User: My target is a cyanobacterial four helix bundle protein: MEDTFYRLACRIRSSGGIARSADYHDLQTVQSQAMALNAERGETCEYFVESVKLSALLPWEVMNLAERNLITLDQLERYSNKSDDYRYVSNIKELIQKGRSKVRSA
My starting antibody Fv is: VH: QVQLVQSGAEVKKPGSSVKVSCKASGYDFIVFNMEWVRQAPGQGLEWMGIIYLLFGEIDYNQRFKGRVTITADESTSTAYMELSSLRSEDTAVYYCARSDPDNGIPAELWGQGTLVTVSS VL: DIVMTQTPLSLSVTPGQPASISCRSSQSLVDYKGKNLLHWYLQKPGQSPQLLIYEASKRASGVPDRFSGSGSGTDFTLKISRVEAEDVGVYYCMQTLRNPPTFGQGTKLEIK

Predicted complex (target, then binder):
């Protein structure tokens, strides 16, 4: 529950392909978004909520969350200690070292 | 019949804004992404931003920091790019281009380009 | 930003001869699925860019098989087995691994 993130996903009815939003949010927000989009666009796409654990996130997804102030410094540290992708580990450690809480844009 | 048709050339003064349109036809508008790329005369290509139409999400090249606004109108299958606080170095041809996230195909279908000239 | 460096910047080729264009990135372009997110475009004189190759080696629809792409990581090559007059223009590589996507500076291909 802690360390779980939620995003919109959709199944494109014409191809069966699945697209995924890069925007993570709390469960209730994403559920509301899925319901609204299904009401508007349900004949084209089936929108649904996808949950993702911190451990399963890709480094660039974690960086996006950090830049939007949607992930804590403690979560960043736990993630950076487990990642062995040199390019993204360096970027994540730089964010931690700068003490960077990014204020969410209004 | 799949095509992107952009609005016509514009001549603008420094400090003003320009809004370029890109009308899509012959395909299901919201299932593809729309990107904007520009090219100054005699120069290379520069990516400006993308709208992920399935989610209404937008990413910008930070180089344009607050000067670019990308929007879309689903009812008319038209994407828009607005560039504000124009400078002479914004003189370029502006392209819209469709990318296919489902198949991992980058910008494949391009509009004809819109020349924006910024001069005093 | 990922810097994309093309060589040569200009190339004159006798018709029917091969041509080769190199693209080097400042970072690896391999995504989490092992795909190389490196693409090649041709811009013919007075035209919009057209996609030739995507994901390093996949030909786009309608692109002749004399065009081929290869390479991985940071070093990529576009090859034209037999250059034709219609191949003149400027060739660009582009990466889409990280925002912003970035292009190489271009390689102008001319017929001599």
């Amino acid at each position: 529950m802690e360390d779980t993130f939620y995003r919109l996903a959709c199944r494109i009815r014409s191809s069966g392909g699945i697209a995924r939003s890069a925007d993570y949010h709390d469960l209730q927000t994403v559920q509301s978004q899925a319901m609204a989009l299904n009401a508007e666009r349900g004949e084209t796409c089936e929108y649904f909520v996808e949950s993702v654990k911190l451990s399963a996130l890709l480094p660039w997804e974690v960086m996006n969350l950090a830049e939007r102030n949607l992930i804590t410094l403690d979560q960043l540290e736990r993630y950076s200690n487990k990642s062995d992708d040199y390019r993204y580990v360096s970027n994540i450690k730089e964010l931690i070292q700068k003490g960077r809480s990014k204020v969410r844009s209004a | 019949q799949v095509q992107l048709v952009q609005s016509g050339a514009e001549v603008k003064k420094p400090g003003s804004s320009v809004k370029v349109s890109c009308k899509a036809s012959g395909y299901d508008f919201i299932v593809f992404n729309m990107e904007w790329v520009r090219q100054a005369p005699g120069q290379g290509l520069e990516w400006m931003g993308i709208i992920y139409l399935l989610f209404g999400e937008i990413d910008y090249n930070q180089r344009f920091k607050g000067r670019v606004t990308i929007t879309a109108d689903e009812s008319t299958s038209t994407a828009y790019m607005e560039l504000s606080s124009l400078r002479s170095e914004d003189t370029a041809v502006y392209y819209c281009a469709r990318s296919d996230p489902d198949n991992g195909i980058p910008a494949e279908l391009w509009g004809q380009g819109t020349l924006v000239t910024v001069s005093s | 930003d990922i810097v994309m460096t093309q060589t040569p910047l200009s190339l004159s080729v006798t018709p029917g001869q091969p041509a080769s264009i190199s693209c080097r990135s400042s970072q690896s372009l391999v995504d989490y699925k092992g795909k190389n997110l490196l693409h090649w475009y041709l811009q013919k004189p007075g035209q919009s860019p057209q996609l030739l190759i995507y994901e390093a080696s996949k030909r786009a629809s309608g692109v002749p098989d004399r065009f081929s792409g290869s390479g991985s990581g940071t070093d990529f090559t576009l090859k034209i087995s037999r250059v034709e007059a219609e191949d003149v223009g400027v060739y660009y590589c582009m990466q889409t691994l990280r925002n912003p996507p970035t292009f190489g500076q271009g390689t102008k291909l001319e017929i001599k």
Where do they meet?

Advisor: VH covers target strand residues including C10, I12, A19 and Y47, nearby loops, and helix residues R41 and T44. VL reaches target L58 and Y88. Numbering is sequential along each chain. All structures and binding effects here, however plausible, are computed rather than measured.

User: Would the VL S28E plus V30Y variant be a stronger or a weaker candidate?

Advisor: Neither; it is predicted to be about equivalent. VL position 28 only grazes target R87, even as a negatively charged glutamate. VL Y30 rests against R87 more fully than valine does, but VL R98 loses its contact with target Y88. Gain and loss may cancel, and the start remains the incumbent, the design each new round builds on.

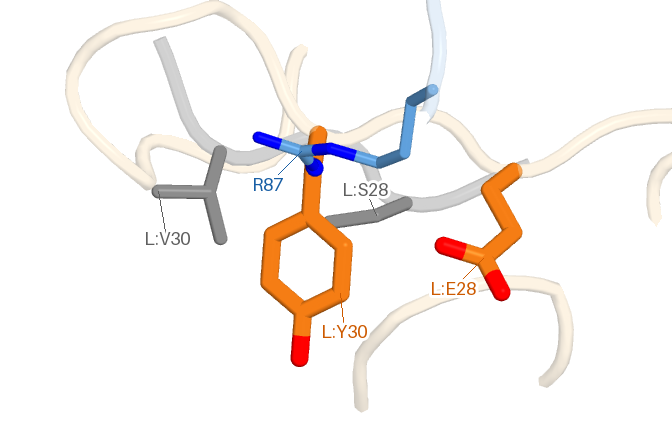
VL S28E and V30Y are shown near target R87, with old side chains gray, new ones orange and target residues blue. In every panel, a dashed line is a polar contact in that particular model; only those that persist from model to model count as bonds in the text.

User: Does VH D28W with D102I weaken the interaction?

Advisor: Yes, the predicted interaction weakens. In the incumbent, VH D28 skims target T44, while VH D102 lies against target I12 and hydrogen-bonds to S15. Isoleucine's side chain cannot make that bond, but the variant has no reliable pose, and either mutation could be responsible.

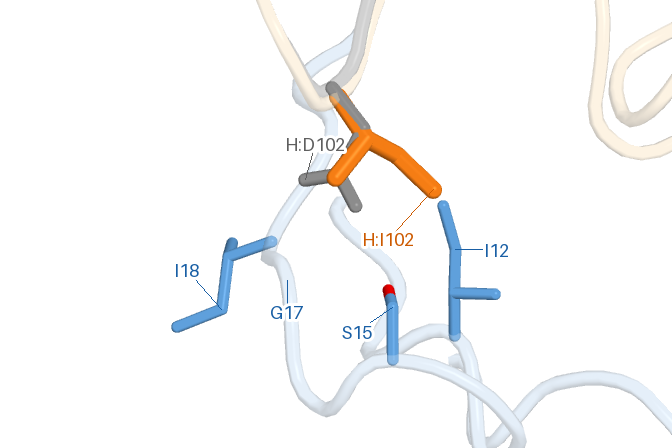
VH D102I is overlaid on the earlier pose near target I12, S15 and G17.

User: Would you expect VH F55D to help this binder engage the target?

Advisor: No, it is expected to hinder engagement severely. The VH F55 ring nestles among target L8, A9, C10, A19, R20, S21 and Y47. The variant cannot be placed with confidence, but a small, charged aspartate probably fills this largely nonpolar pocket poorly and is costly to bury.

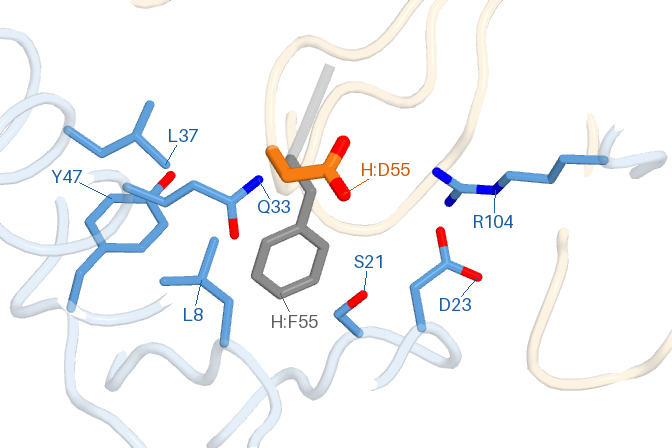
VH F55D is shown with target L8, S21, D23 and Y47.

User: What happens to binding in the VH Y52R variant?

Advisor: Predicted binding goes up, making this the new incumbent. Neither tyrosine nor arginine touches the target consistently, so the contacts do not explain the gain.

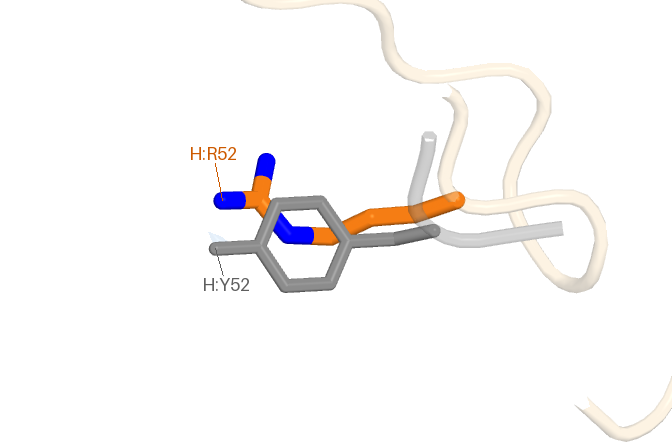
VH Y52R is shown with no target residue close enough to draw.

User: Should VH L54W with VL Y32E be avoided?

Advisor: Yes, computed binding drops sharply. VH L54 fits against target C10 and I12, with backbone hydrogen bonds to R41 and Y47, while VL Y32 leans on target L58 and W60. Tryptophan may crowd the first patch and glutamate may be too polar for the second, though no dependable pose confirms either idea.

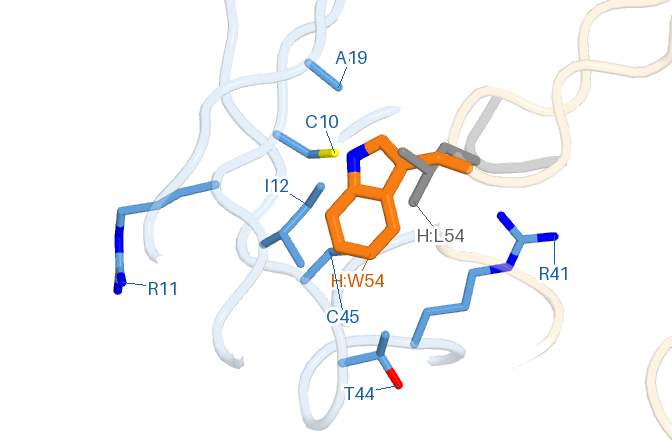
VH L54W is overlaid on the earlier pose near target C10, I12 and R41.

User: Would VH V31Y with VL Y32W make a stronger or a weaker candidate?

Advisor: Weaker, the predictions suggest. VH Y31 keeps valine's contact with target I12 and adds T44, but VL W32 loses tyrosine's hold on target L58 and W60. That loss may outweigh the gain, although this round does not separate the mutations.

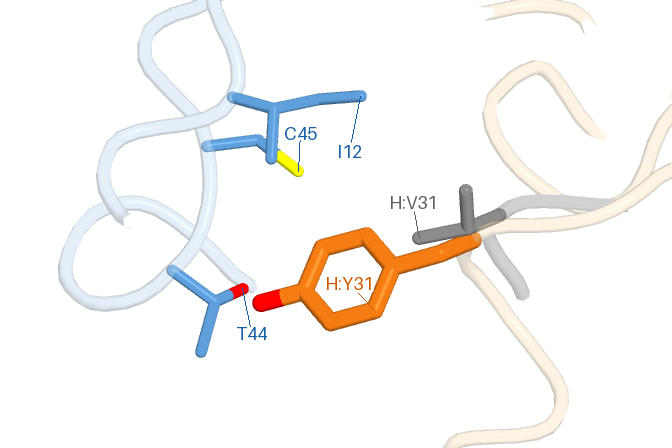
VH V31Y is shown with target I12, T44 and C45.

User: Does VH E57W with VL S28Y weaken the interaction?

Advisor: Yes, the modelled interaction weakens. VH E57 hydrogen-bonds to target S21 and the backbone of A22, despite the like charge of D23 nearby. Tryptophan gives up those bonds and merely brushes target D23 and R68, while VH L54 loses contact with target I12. VL Y28 settles against target R87, apparently without compensating.

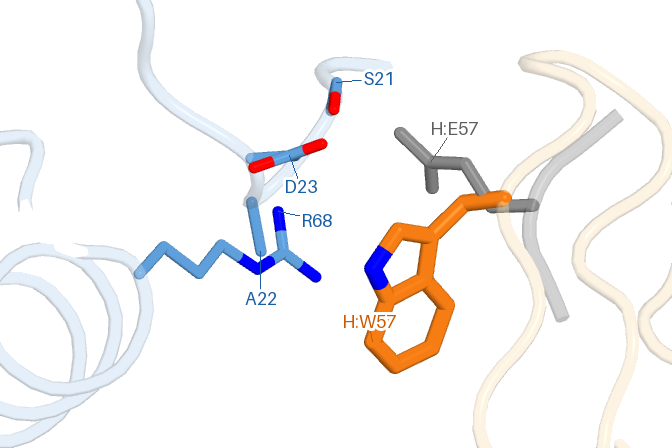
VH E57W is shown with target S21, A22, D23 and R68.

User: Would you expect VH L54F with D102N to help?

Advisor: No, the pair is expected to hinder engagement greatly, and no trustworthy pose emerges. Phenylalanine may be too bulky where leucine meets target C10 and I12. Asparagine keeps aspartate's shape but lacks its charge, which could weaken the hydrogen bond to target S15.

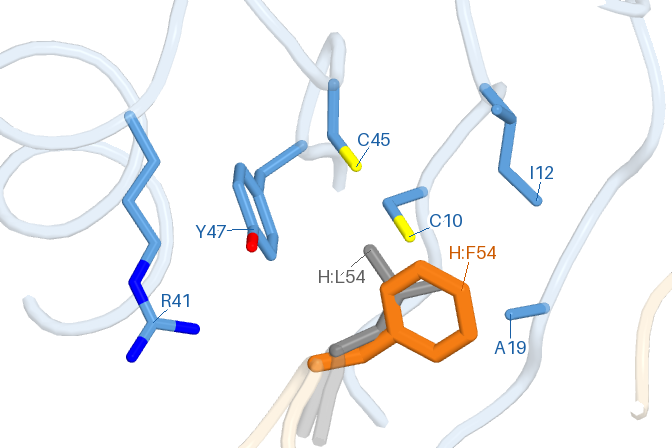
VH L54F is shown with target C10, I12, R41 and Y47.

User: What happens to binding with VH F55L and VL S28G?

Advisor: It is predicted to fall steeply, leaving the pose uncertain. VL S28 hardly reaches target R87, so suspicion falls on VH position 55, where leucine is nonpolar but lacks the broad ring that spans the pocket between target L8 and Y47. Glycine could also loosen the VL loop.

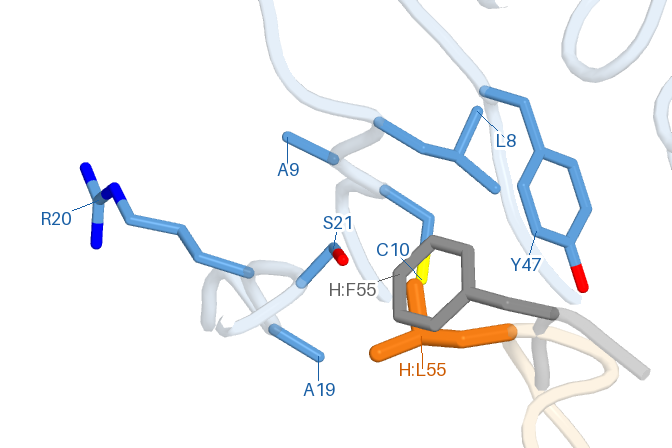
VH F55L is shown with target L8, C10, A19 and Y47.

User: Should VH I30W with E57R be avoided?

Advisor: Yes, predicted binding drops a long way. Tryptophan may not fit where VH I30 lies against target R41 and T44, and arginine cannot replace glutamate as a hydrogen-bond acceptor at target S21 and A22. Without a reliable pose, both explanations are tentative.

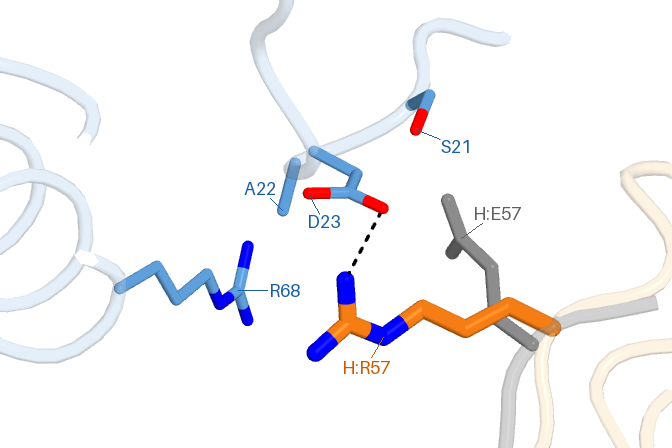
VH E57R is shown with target S21, A22, D23 and R68.

User: Would VH L53T with E57R be a stronger or a weaker candidate?

Advisor: Weaker, as modelled. VH position 53 keeps its backbone hydrogen bond to target R41. VH R57 forms a salt bridge with target D23 but loses the bonds to S21 and A22, which may be worth more than the charge pairing. The threonine could also contribute.

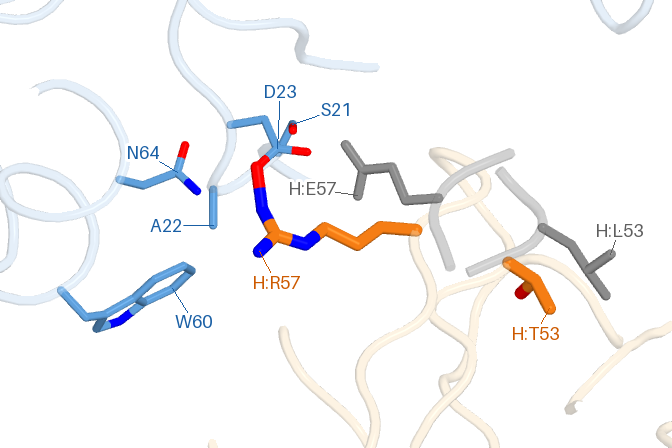
VH L53T and E57R are shown with target S21, A22 and D23.

User: Does VH E57Q alone weaken the interaction?

Advisor: Yes, it weakens the computed interaction. Glutamine removes the like charge beside target D23, yet it only grazes S21 and D23, and the hydrogen bonds to S21 and A22 disappear. This single mutation suggests that the carboxylate's bonds outweigh its repulsion.

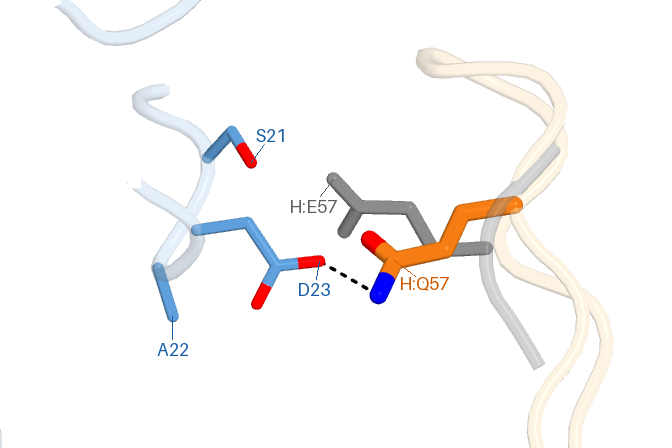
VH E57Q is shown with target S21, A22 and D23.

User: Would you expect VH L54M with VL Y32L to help?

Advisor: No, I would expect poorer engagement. VH M54 keeps leucine's contacts and also reaches target A19 and C45, while VL L32 retains target L58 but loses W60. That loss could explain it, as could the cost of ordering a flexible methionine.

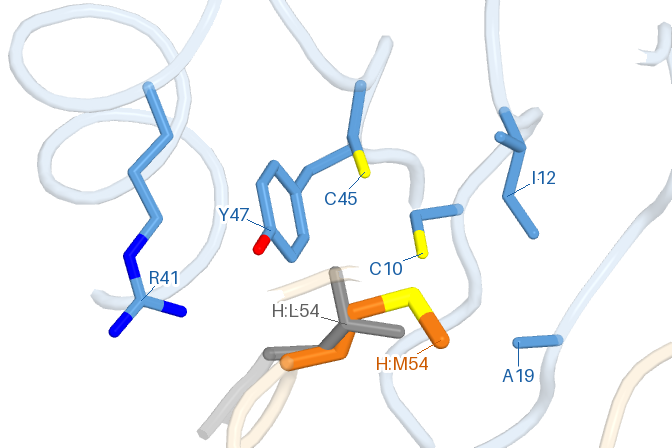
VH L54M is shown with target C10, I12, A19 and C45.

User: What happens to binding with VL Y32T and R98Q?

Advisor: It is predicted to rise, so both join VH Y52R in the incumbent. VL T32 keeps target L58 but loses W60, and VL Q98 keeps W60 but loses arginine's contact and hydrogen bond with Y88. Elsewhere, VH P101 meets target A19 and VL Q27 meets target Y88, though VH D59 nears the like-charged target D23. The smaller side chains may let the binder seat better, but neither can take sole credit.

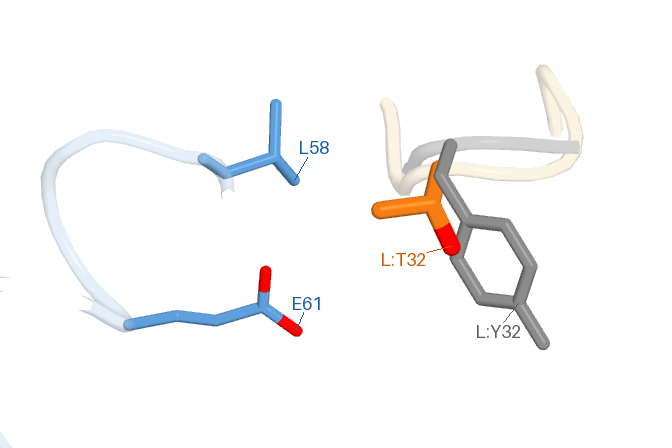
VL Y32T is shown near target L58 and E61, with the old binder overlaid on the new pose.

User: Should VL T32L be avoided?

Advisor: Yes, modelled binding drops. Leucine keeps threonine's contact with target L58 and adds L57, so the contacts alone do not explain the decline. A small, polar side chain may suit the edge of this target loop better.

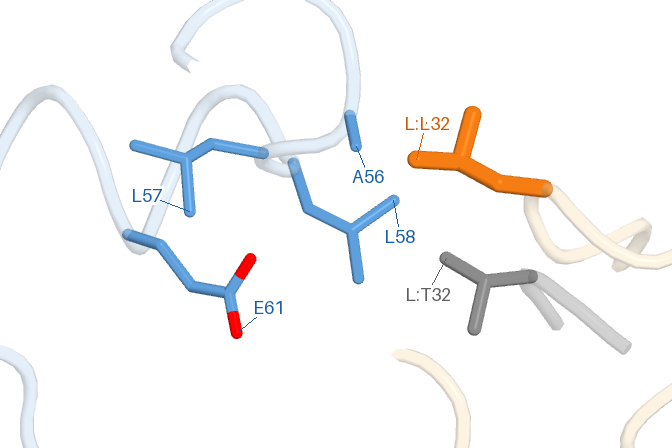
VL T32L is shown with target A56, L57, L58 and E61.

User: Would VH F55N with D102S be a stronger or a weaker candidate?

Advisor: Far weaker, by prediction, and without a convincing pose. Asparagine puts a small polar group in place of the ring that fills the pocket by target L8 and Y47. Serine may be too short to reproduce aspartate's contacts with target I12, G17 and S15.

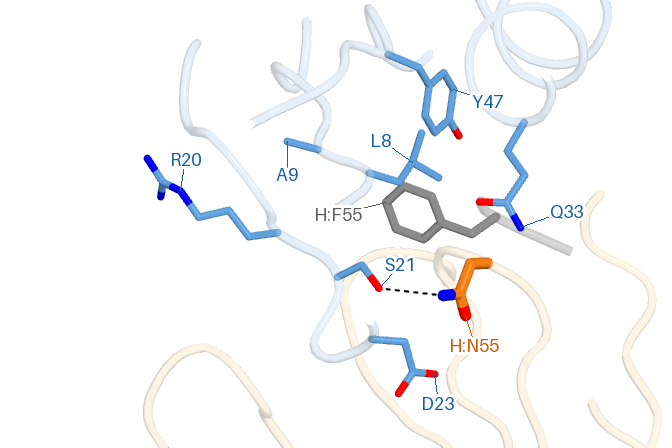
VH F55N is shown with target L8, A9, S21 and Y47.

User: Does VL N99P weaken the interaction?

Advisor: No, the predicted interaction tightens, and the mutation is kept. Asparagine has no lasting target contact, whereas proline sits against target W60. VL T32 now touches target A56 and hydrogen-bonds to its backbone, VL L97 meets target L58, and VH D59 is no longer close to target D23. Proline suits aromatic surfaces and may also steady the loop.

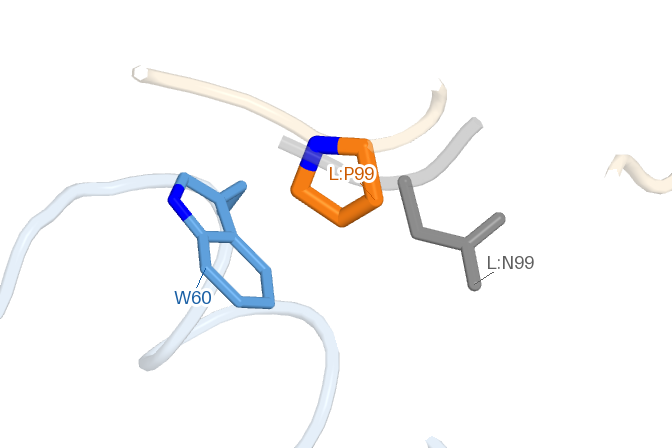
VL N99P is shown with target W60.

User: Which design is best overall?

Advisor: The one carrying VH Y52R with VL Y32T, R98Q and N99P, which is predicted to bind far better than the start: VH: QVQLVQSGAEVKKPGSSVKVSCKASGYDFIVFNMEWVRQAPGQGLEWMGIIRLLFGEIDYNQRFKGRVTITADESTSTAYMELSSLRSEDTAVYYCARSDPDNGIPAELWGQGTLVTVSS VL: DIVMTQTPLSLSVTPGQPASISCRSSQSLVDTKGKNLLHWYLQKPGQSPQLLIYEASKRASGVPDRFSGSGSGTDFTLKISRVEAEDVGVYYCMQTLQPPPTFGQGTKLEIK

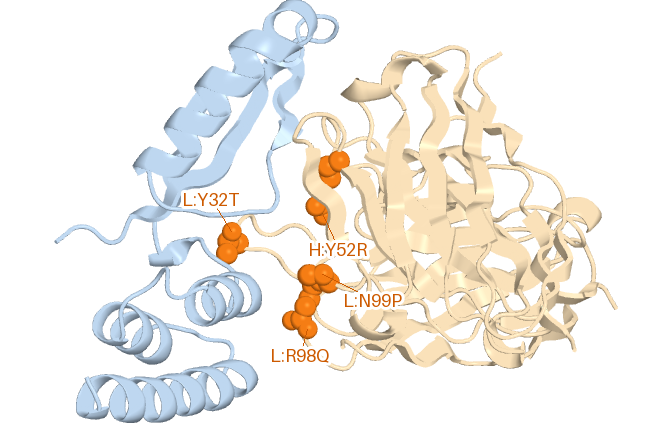
The final complex is shown with the target pale blue, the binder pale orange and side chains that differ from the start as orange spheres.

User: What does this target want from a binder?

Advisor: The predictions favor a nonpolar core, with aromatic VH F55 in the strand pocket, aliphatic VH L54 on target C10 and I12, and VH I30 and V31 alongside. Around it, they favor carboxylates: VH E57 bonding to target S21 and A22, VH D102 to target S15, and the unvaried VH E74 pairing with target R41. Arginine is preferred over tyrosine at VH 52, for unclear reasons.

In VL, they favor small, polar T32 by target A56 and L58, with Q98 and P99 on target W60. In the final complex, VL Q98 also hydrogen-bonds to target Y88.

They argue against removing the VH F55 ring, replacing VH E57 or D102, or enlarging VH 54 or VL 32, though the evidence at VH 54 and 102 comes only from paired mutations. Extra contacts or a matched charge do not by themselves ensure better predicted binding.